The starting design was a 126-residue nanobody set against the strands of a DDE-type integrase/transposase/recombinase from Fructobacillus fructosus.

Target sequence: MTKKYRKPVTEVLYAQGPNLIKQLDDQSGVWSADVTYIRVPSGQYMYFGTVYDPENRKVLAHKLSPIRDGRFVSDILVEALKRHQKPAYLHTDMGSEYTSSVFENLLATNHIRHSYS

Starting nanobody: EVQLQASGGGLVQAGGSLRLSCAASGRTLRNSIMAWFRQAPGKEREFVTAILWDGSETSYTDSVKGRFTISRDNAKNTVYLEMNSLKPEDTAVYYCATFGLRFSSSGKVSPASFYWGQGTQVTVSS

This is the structural model for those sequences.
């Protein structure tokens, strides 16, 4: 098995949907957002959403909800922005919650670039 | 292994207050969340509030914001839920739960090592 390396920050930043990566060096700060789930003993799922700062290894905001949509992930980002200096980039997957108009508009309003994996 | 014991429930009149406790024993997971859920008769268990074990972030479901406060006491390995301005619709069995967080190099934050405690009954009379 070959030795694994930590992924360089520049490789993460190249995962943007729009082709705007050439300007990465002028800005600092990358946050990640992700949604996973937990199984509640009653058999239902609860979605667990986070905004995470991998450089400082800090969870900046989180939420649990039975609903996984653009509002859910936007509310988490709003909470992170209330308490922390905004990043240059927010990294997500291409899930419908992160490509929703409410989430994309939130990023645009705050001048945060969307980086996709 | 982690064991969770929730306590502090009881009968209270509407507008009243209660404090719930959730004591954890066994290994404490680094980078974990302690959460409260509740379940009314005939309803699904719902999320109420959560706190990261380092205390840096808390979250609340909308119906309890401003009325409930989660806090922790690391020396006692215990999390508290202060419930104020209680309403009859807050009547439920309250459960505490904890899960660890696993962090990937790609920035994903995943739950792991789930533990659920026994519940404590809260009854709010009108």
């Amino acid at each position: 098995m070959t030795k694994k390396y930590r992924k360089p920050v520049t490789e993460v930043l190249y995962a943007q949907g729009p082709n705007l990566i050439k300007q990465l060096d002028d800005q600092s700060g990358v946050w990640s957002a992700d949604v996973t789930y937990i199984r509640v003993p009653s058999g239902q799922y609860m979605y667990f959403g986070t905004v995470y700062d991998p450089e400082n290894r800090k969870v900046l905001a989180h939420k649990l909800s039975p609903i996984r949509d653009g509002r859910f992930v936007s509310d988490i980002l709003v909470e992170a922005l209330k308490r922390h200096q905004k990043p240059a980039y927010l990294h997500t997957d291409m899930g419908s919650e992160y490509t929703s108009s409410v989430f994309e508009n939130l990023l645009a309003t705050n001048h945060i670039r969307h980086s996709y994996s | 292994e982690v064991q969770l014991q929730a306590s502090g429930g009881g009968l209270v009149q509407a507008g009243g207050s209660l404090r719930l406790s959730c004591a954890a024993s066994g290994r404490t997971l680094r980078n974990s969340i302690m959460a409260w859920f509740r379940q009314a008769p005939g309803k699904e268990r719902e999320f109420v509030t959560a706190i990261l074990w380092d205390g840096s972030e808390t979250s609340y479901t909308d119906s309890v914001k401003g009325r409930f406060t989660i806090s922790r006491d690391n020396a006692k390995n215990t999390v508290y839920l202060e419930m104020n301005s209680l309403k009859p619709e807050d009547t439920a069995v309250y459960y505490c739960a904890t899960f660890g967080l696993r962090f990937s190099s790609s920035g994903k934050v995943s739950p792991a090592s789930f533990y659920w405690g026994q519940g404590t009954q809260v009854t709010v009379s009108s």

All structures and binding outcomes here were computed, and none was measured. Residues are numbered sequentially along each chain, not by an antibody scheme.

The binder's CDR3 supplied a largely hydrophobic surface: Phe99 and Leu101 lay on target Phe48, Phe103 and Val109 on target Tyr52, and Pro111 and Phe114 on target Ile38. In CDR1, Ile33 met target Phe48 and His62, while CDR2 added polar bonds through Glu57 and Ser59. The framework also took part, with Phe37, Phe47 and Trp116 together covering target Val40, Pro41, Met46 and Leu64. Each step mutated the best binder so far, called the reference.

## Step 1: Leu101Asn and Phe103Ser

Leu101Asn with Phe103Ser seemed to diminish predicted affinity sharply. In the reference, Leu101 rested on target Phe48, and Phe103 on target Tyr52 and Val59. The variant could not be placed reliably, so its contacts were unknown, but small polar side chains probably covered this greasy patch poorly.

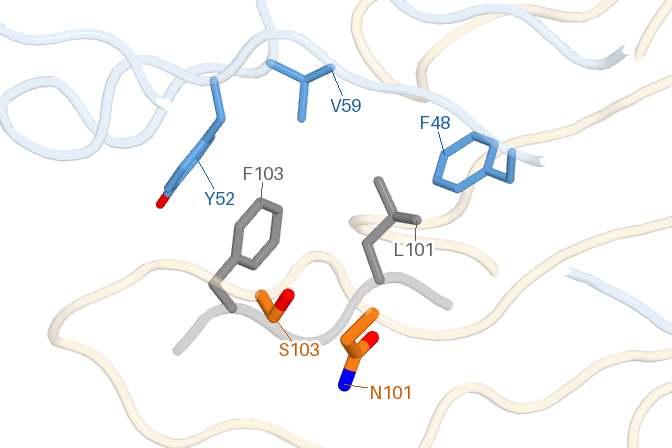
Leu101Asn and Phe103Ser laid onto the reference pose, with old side chains gray, new ones orange, and target Phe48, Tyr52 and Val59 blue. Dashes in these pictures mark polar contacts in a single prediction; the description keeps to bonds found in a majority of the models.

## Step 2: Ser59Met and Phe103Glu

With Ser59Met and Phe103Glu, the nanobody was predicted to bind much less strongly. Again no dependable pose emerged. Methionine lacked the hydroxyl with which Ser59 had hydrogen-bonded to target His62, and glutamate put a charge where a ring had met target Tyr52 and Val59. Either mutation could have been responsible.

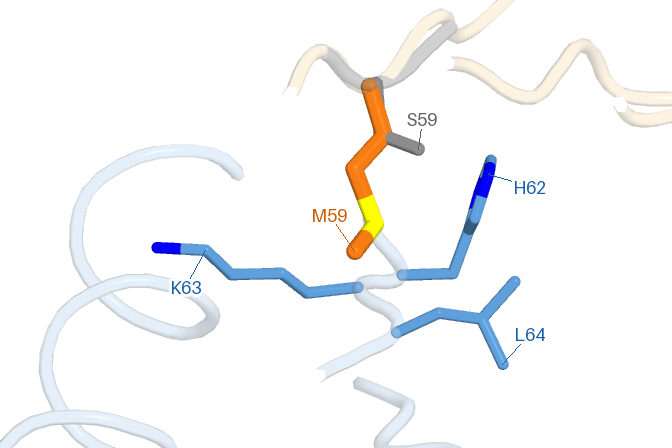
Ser59Met laid onto the reference pose beside target His62, Lys63 and Leu64.

## Step 3: Glu57Asp and Gly107Glu

Glu57Asp with Gly107Glu gave a better predicted binder, which became the reference. Glu57 had touched target Leu60, hydrogen-bonded to His84 and formed a salt bridge with Arg83. The shorter aspartate kept that bridge, settled against target Ala61 and His62, and hydrogen-bonded to both the backbone and side chain of His62. Glu107 reached target His91, while binder Val109 traded target Thr50 for Val59. The aspartate's bonds offered a plausible explanation, although this step did not separate the mutations.

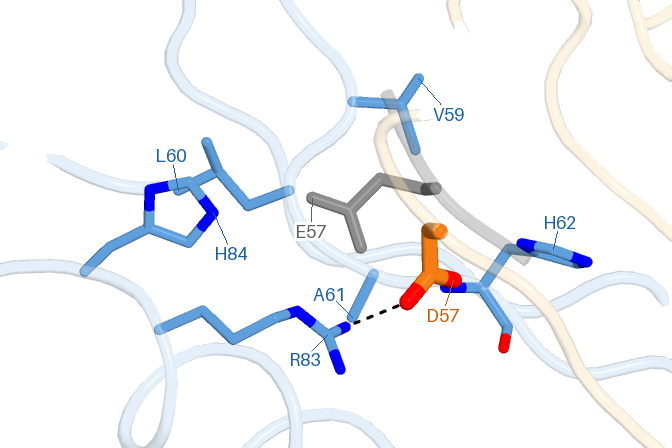
Glu57Asp among target Leu60, Ala61, His62, Arg83 and His84.

## Step 4: Val109Ala

Variant Val109Ala was computed to be strongly affinity-lowering. Valine had sat against target Tyr52 and Val59, whereas alanine only grazed target Asp34 and Thr36. The binder shifted, and its Ile33, Arg45 and Pro111 lost contacts too, suggesting that the branched side chain helped anchor CDR3.

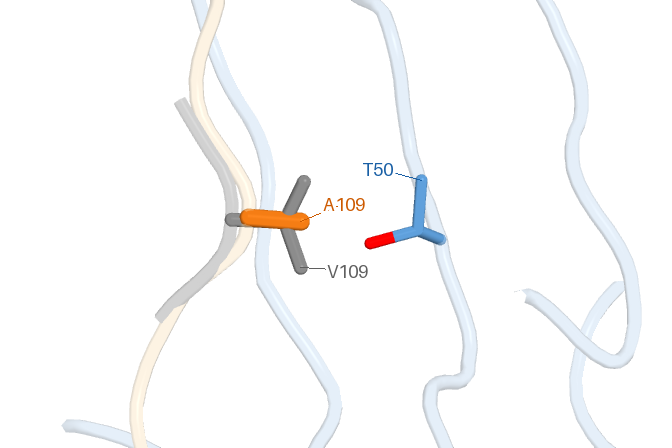
Val109Ala near target Thr50, with the reference laid onto the new pose.

## Step 5: Asp57Tyr and Leu101Phe

Once Asp57Tyr and Leu101Phe were made, the modelled grip was far looser than that of the reference. Tyrosine still touched target Ala61, His62 and Arg83, but without the hydrogen bonds or salt bridge. Phe101 kept target Phe48 and reached Val59, which binder Val109 lost as the pose moved. Both missing polar bonds and crowding in CDR3 may have contributed.

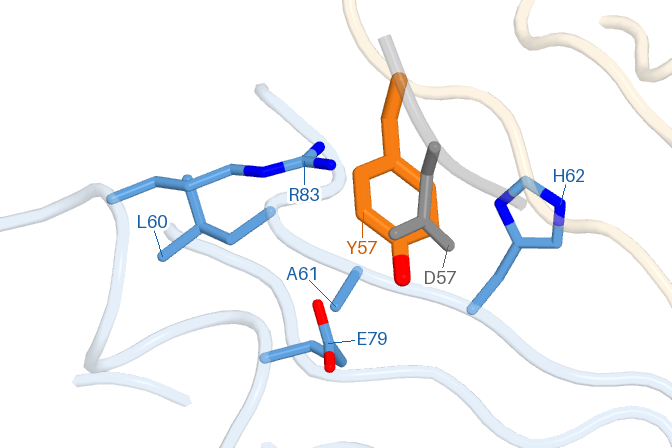
Asp57Tyr with target Ala61, His62, Glu79 and Arg83.

## Step 6: Asp57Leu and Phe103Tyr

Asp57Leu with Phe103Tyr appeared to reduce computed affinity. Leucine lay along the target strand from Val59 to His62, but could not reproduce the acid's polar bonds. Tyr103 retained target Tyr52 and Val59 and gave up target Arg57, and binder Leu52 left target Val59. Nonpolar contact seemed a poor substitute for the aspartate, though the tyrosine's share was unknown.

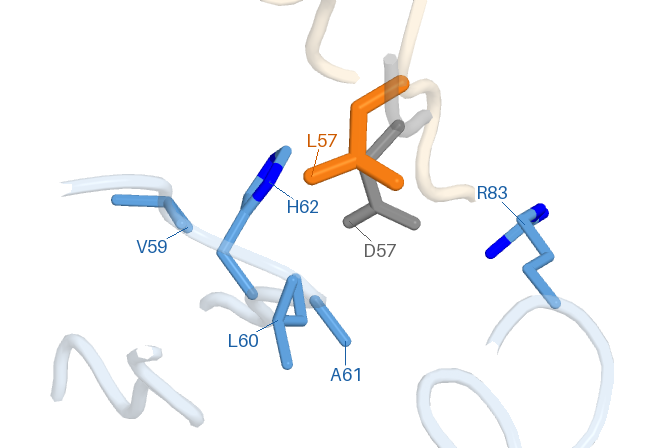
Asp57Leu beside target Val59, Leu60, Ala61, His62 and Arg83.

## Step 7: Lys108Leu and Val109Pro

Carrying Lys108Leu and Val109Pro, the binder was expected to bind far less strongly. Leu108 pressed on target Ser32 and Asp34, where lysine had made little contact. Pro109 held target Tyr52 but not Val59, and binder Ile33, Arg45 and Asp57 also lost contacts. Proline may have constrained the loop unfavorably.

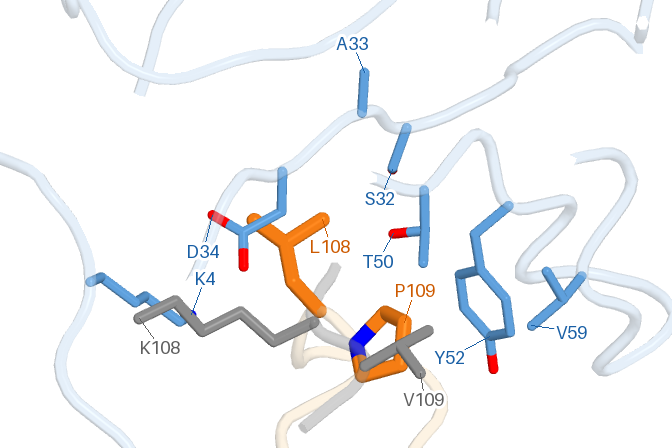
Lys108Leu and Val109Pro with target Ser32, Asp34, Tyr52 and Val59.

## Step 8: Thr58Gly

Thr58Gly made a worse binder in the prediction. This CDR2 threonine had only brushed target His62, and glycine only brushed target Leu64, yet the pose changed. Binder Phe37, Phe47 and Trp53 gained contacts while Ile33, Glu44 and Arg45 lost some. Glycine may have loosened the backbone between binder Asp57 and Ser59.

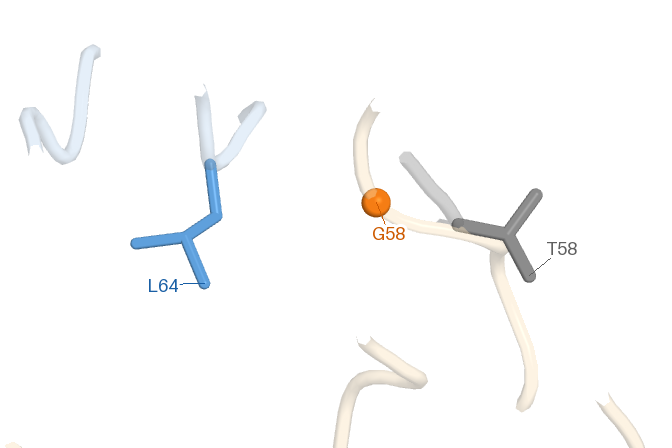
Thr58Gly near target Leu64, with the reference laid onto the new pose.

## Step 9: Leu52Tyr and Ser56Phe

The variant with Leu52Tyr and Ser56Phe was modelled as strongly affinity-lowering. Leu52 had met target Val59 and His62; tyrosine met target Phe48 and His62 instead. Phe56 found no lasting partner, where serine had been marginal already. The binder moved and its framework contacts rearranged, perhaps to accommodate the added bulk in CDR2.

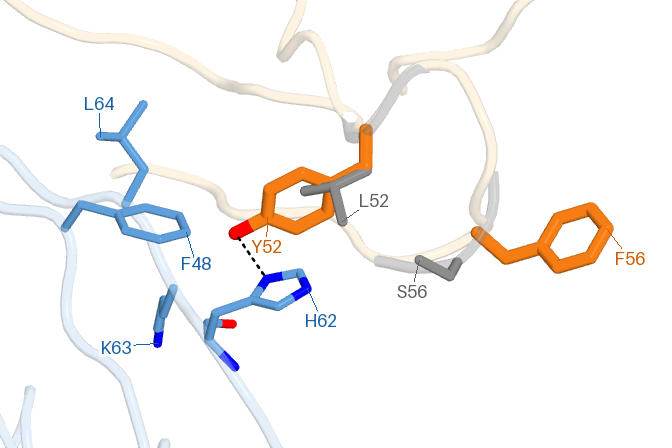
Leu52Tyr and Ser56Phe with target Phe48, His62, Lys63 and Leu64, the reference laid onto the new pose.

## Step 10: Phe114Met

Once Phe114Met was made, the binder was predicted to grip more tightly than the reference, and the mutation was carried forward. Both side chains rested on target Ile38, so the contacts did not explain the gain. Flexible methionine may have fitted the branched isoleucine better than a flat ring did.

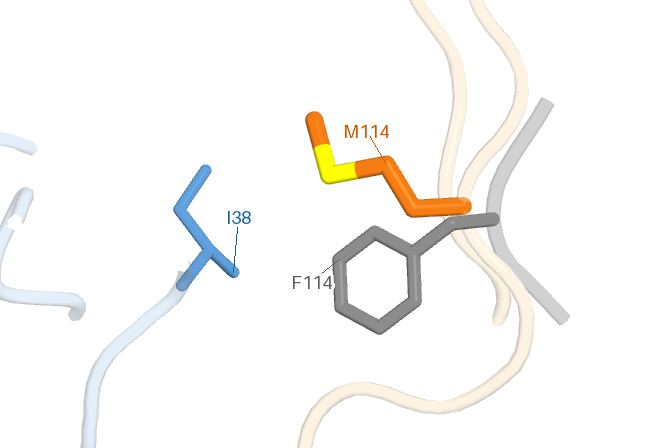
Phe114Met beside target Ile38.

## Step 11: Asp57Glu

Asp57Glu seemed to diminish modelled affinity. The restored glutamate returned to target Leu60 and His84 and kept the bridge to Arg83, but abandoned target Ala61 and the hydrogen bonds to His62. This reversal isolated position 57: with charge unchanged, the shorter acid was favored, probably because its carboxylate sat within reach of both His62 and Arg83.

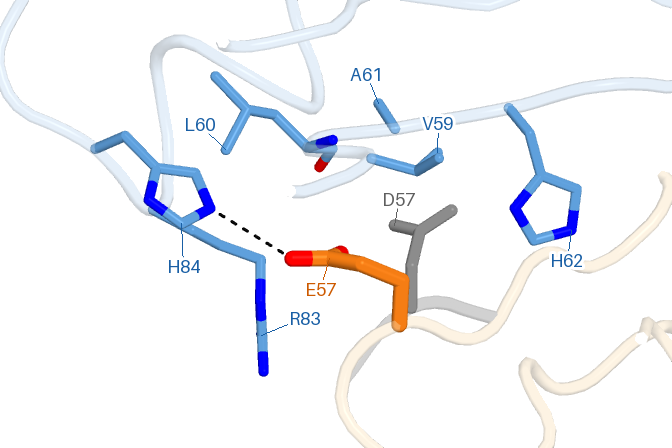
Asp57Glu among target Leu60, Ala61, His62, Arg83 and His84.

## Step 12: Ile33Val and Ser113Glu

With Ile33Val and Ser113Glu, the nanobody was predicted to bind about as strongly, and the reference stayed unchanged. The smaller valine kept target Phe48 but no longer reached His62. Neither serine nor glutamate at binder position 113 engaged the target steadily. Either both mutations mattered little or their effects cancelled.

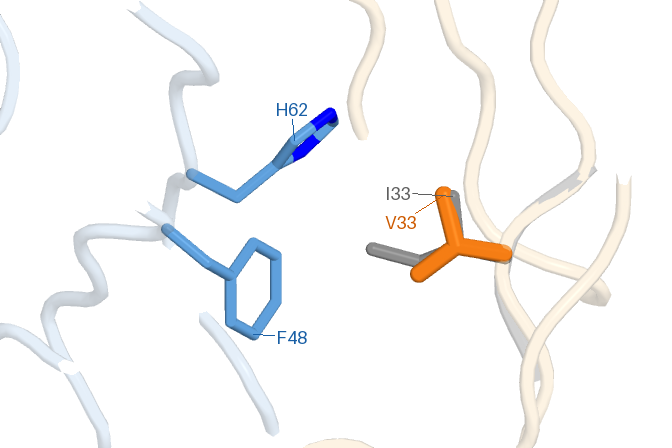
Ile33Val with target Phe48 and His62.

## Step 13: Asp57Leu and Phe99Ser

Asp57Leu with Phe99Ser produced a far worse predicted binder. Leucine again replaced the bonds to target His62 and Arg83 with nonpolar contact, and Ser99 left target Ile38 and Phe48, which the ring had covered. New contacts from binder Glu107 and Ser110 did not compensate. The larger drop than in step 6 hinted that Phe99 mattered, although the reference also differed.

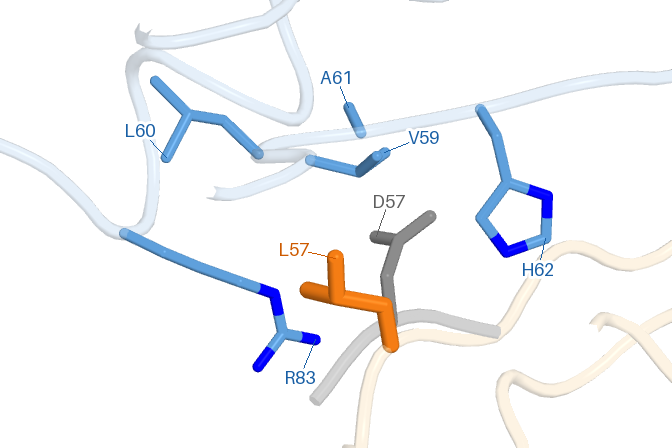
Asp57Leu alongside target Val59, Leu60, Ala61, His62 and Arg83.

## Step 14: Thr58Val and Leu101Trp

The variant with Thr58Val and Leu101Trp was computed to be affinity-lowering. Val58, like threonine, hardly touched target His62. Trp101 spanned target Phe48 and Val59, but binder Ile33 lost the former and Val109 the latter. Although Val109 gained a backbone hydrogen bond to target Asp34, binder Pro111 left target Ile38. As in step 5, a larger residue at 101 may have displaced its neighbors.

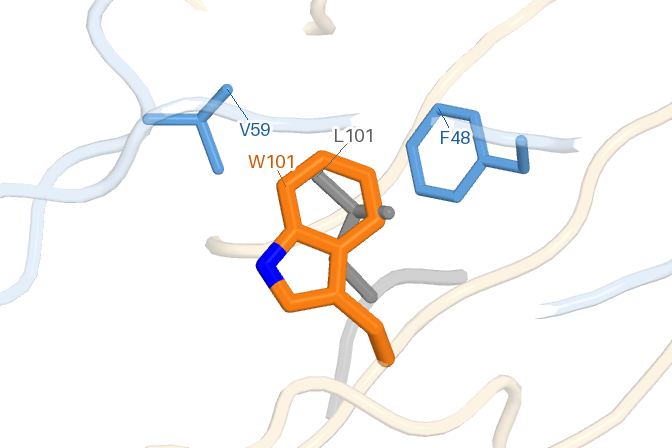
Leu101Trp with target Phe48 and Val59.

## Step 15: Ala112Val and Ser113Glu

Once Ala112Val and Ser113Glu were made, the modelled grip tightened, and this variant became the reference. Neither CDR3 position had a persistent target contact before or after, so any effect was presumably indirect, perhaps through loop shape. Ser113Glu had appeared in the neutral pair of step 12, but neither mutation was tested alone.

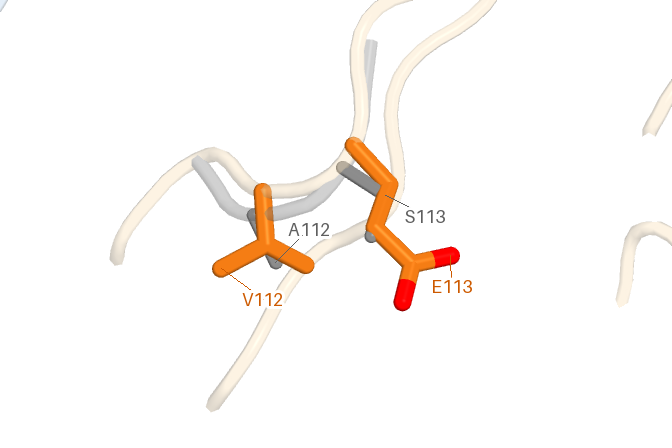
Ala112Val and Ser113Glu, with no target residue near enough to draw.

## Step 16: Thr58Lys and Ser106Met

Thr58Lys with Ser106Met appeared to lower predicted affinity. Lys58 stayed at the fringe of target His62, and Met106 skimmed target Ser32, Tyr52 and Pro54, where serine had held no steady contact. Binder Pro111 lost target Thr36. These small differences did not clearly explain the result.

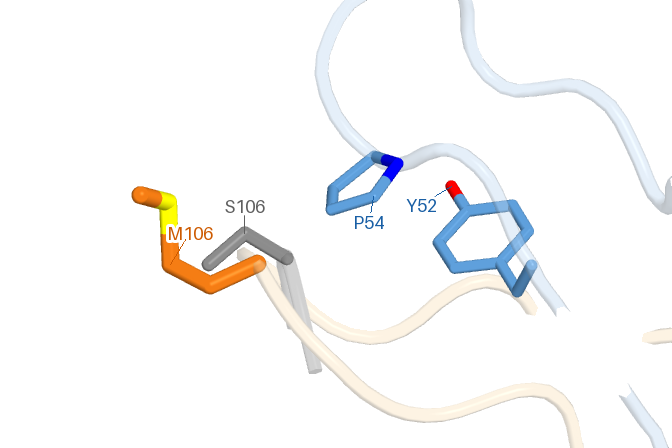
Ser106Met near target Tyr52 and Pro54.

## The resulting design

The best design came from step 15 and was predicted to bind far better than the start, with a confidently modelled interface. It carried Glu57Asp, Gly107Glu, Ala112Val, Ser113Glu and Phe114Met.

Final nanobody: EVQLQASGGGLVQAGGSLRLSCAASGRTLRNSIMAWFRQAPGKEREFVTAILWDGSDTSYTDSVKGRFTISRDNAKNTVYLEMNSLKPEDTAVYYCATFGLRFSSSEKVSPVEMYWGQGTQVTVSS

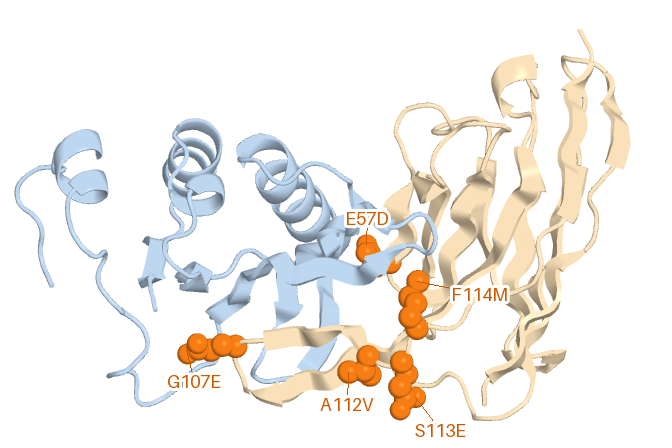
The final complex, with the target pale blue, the binder pale orange and the side chains that differ from the start as orange spheres.

The predictions favored closely fitted hydrophobic side chains over the target's strands: binder Phe99 and Leu101 on target Phe48, Phe103 and Val109 around target Val59, and Pro111 and Met114 on target Ile38. Single mutations supported valine over alanine at 109 and methionine over phenylalanine at 114. Framework Phe37, Arg45, Phe47 and Trp116 extended the interface but were never varied.

Among polar contacts, they favored a short acid at binder position 57, linking target His62 and Arg83, with binder Ser59 also bonding to His62. Binder Glu107 and Lys108 made backbone hydrogen bonds with target Tyr52, although the separate value of Glu107, like that of Val112 and Glu113, remained unknown.

The predictions disfavored glycine at binder position 58. They also disfavored variants with polar residues at 99, 101 or 103, nonpolar or aromatic residues at 57, new rings at 52, 56 or 101, or proline at 109, though that evidence came from paired mutations. New contacts from larger side chains repeatedly failed to improve predicted binding when established ones were lost.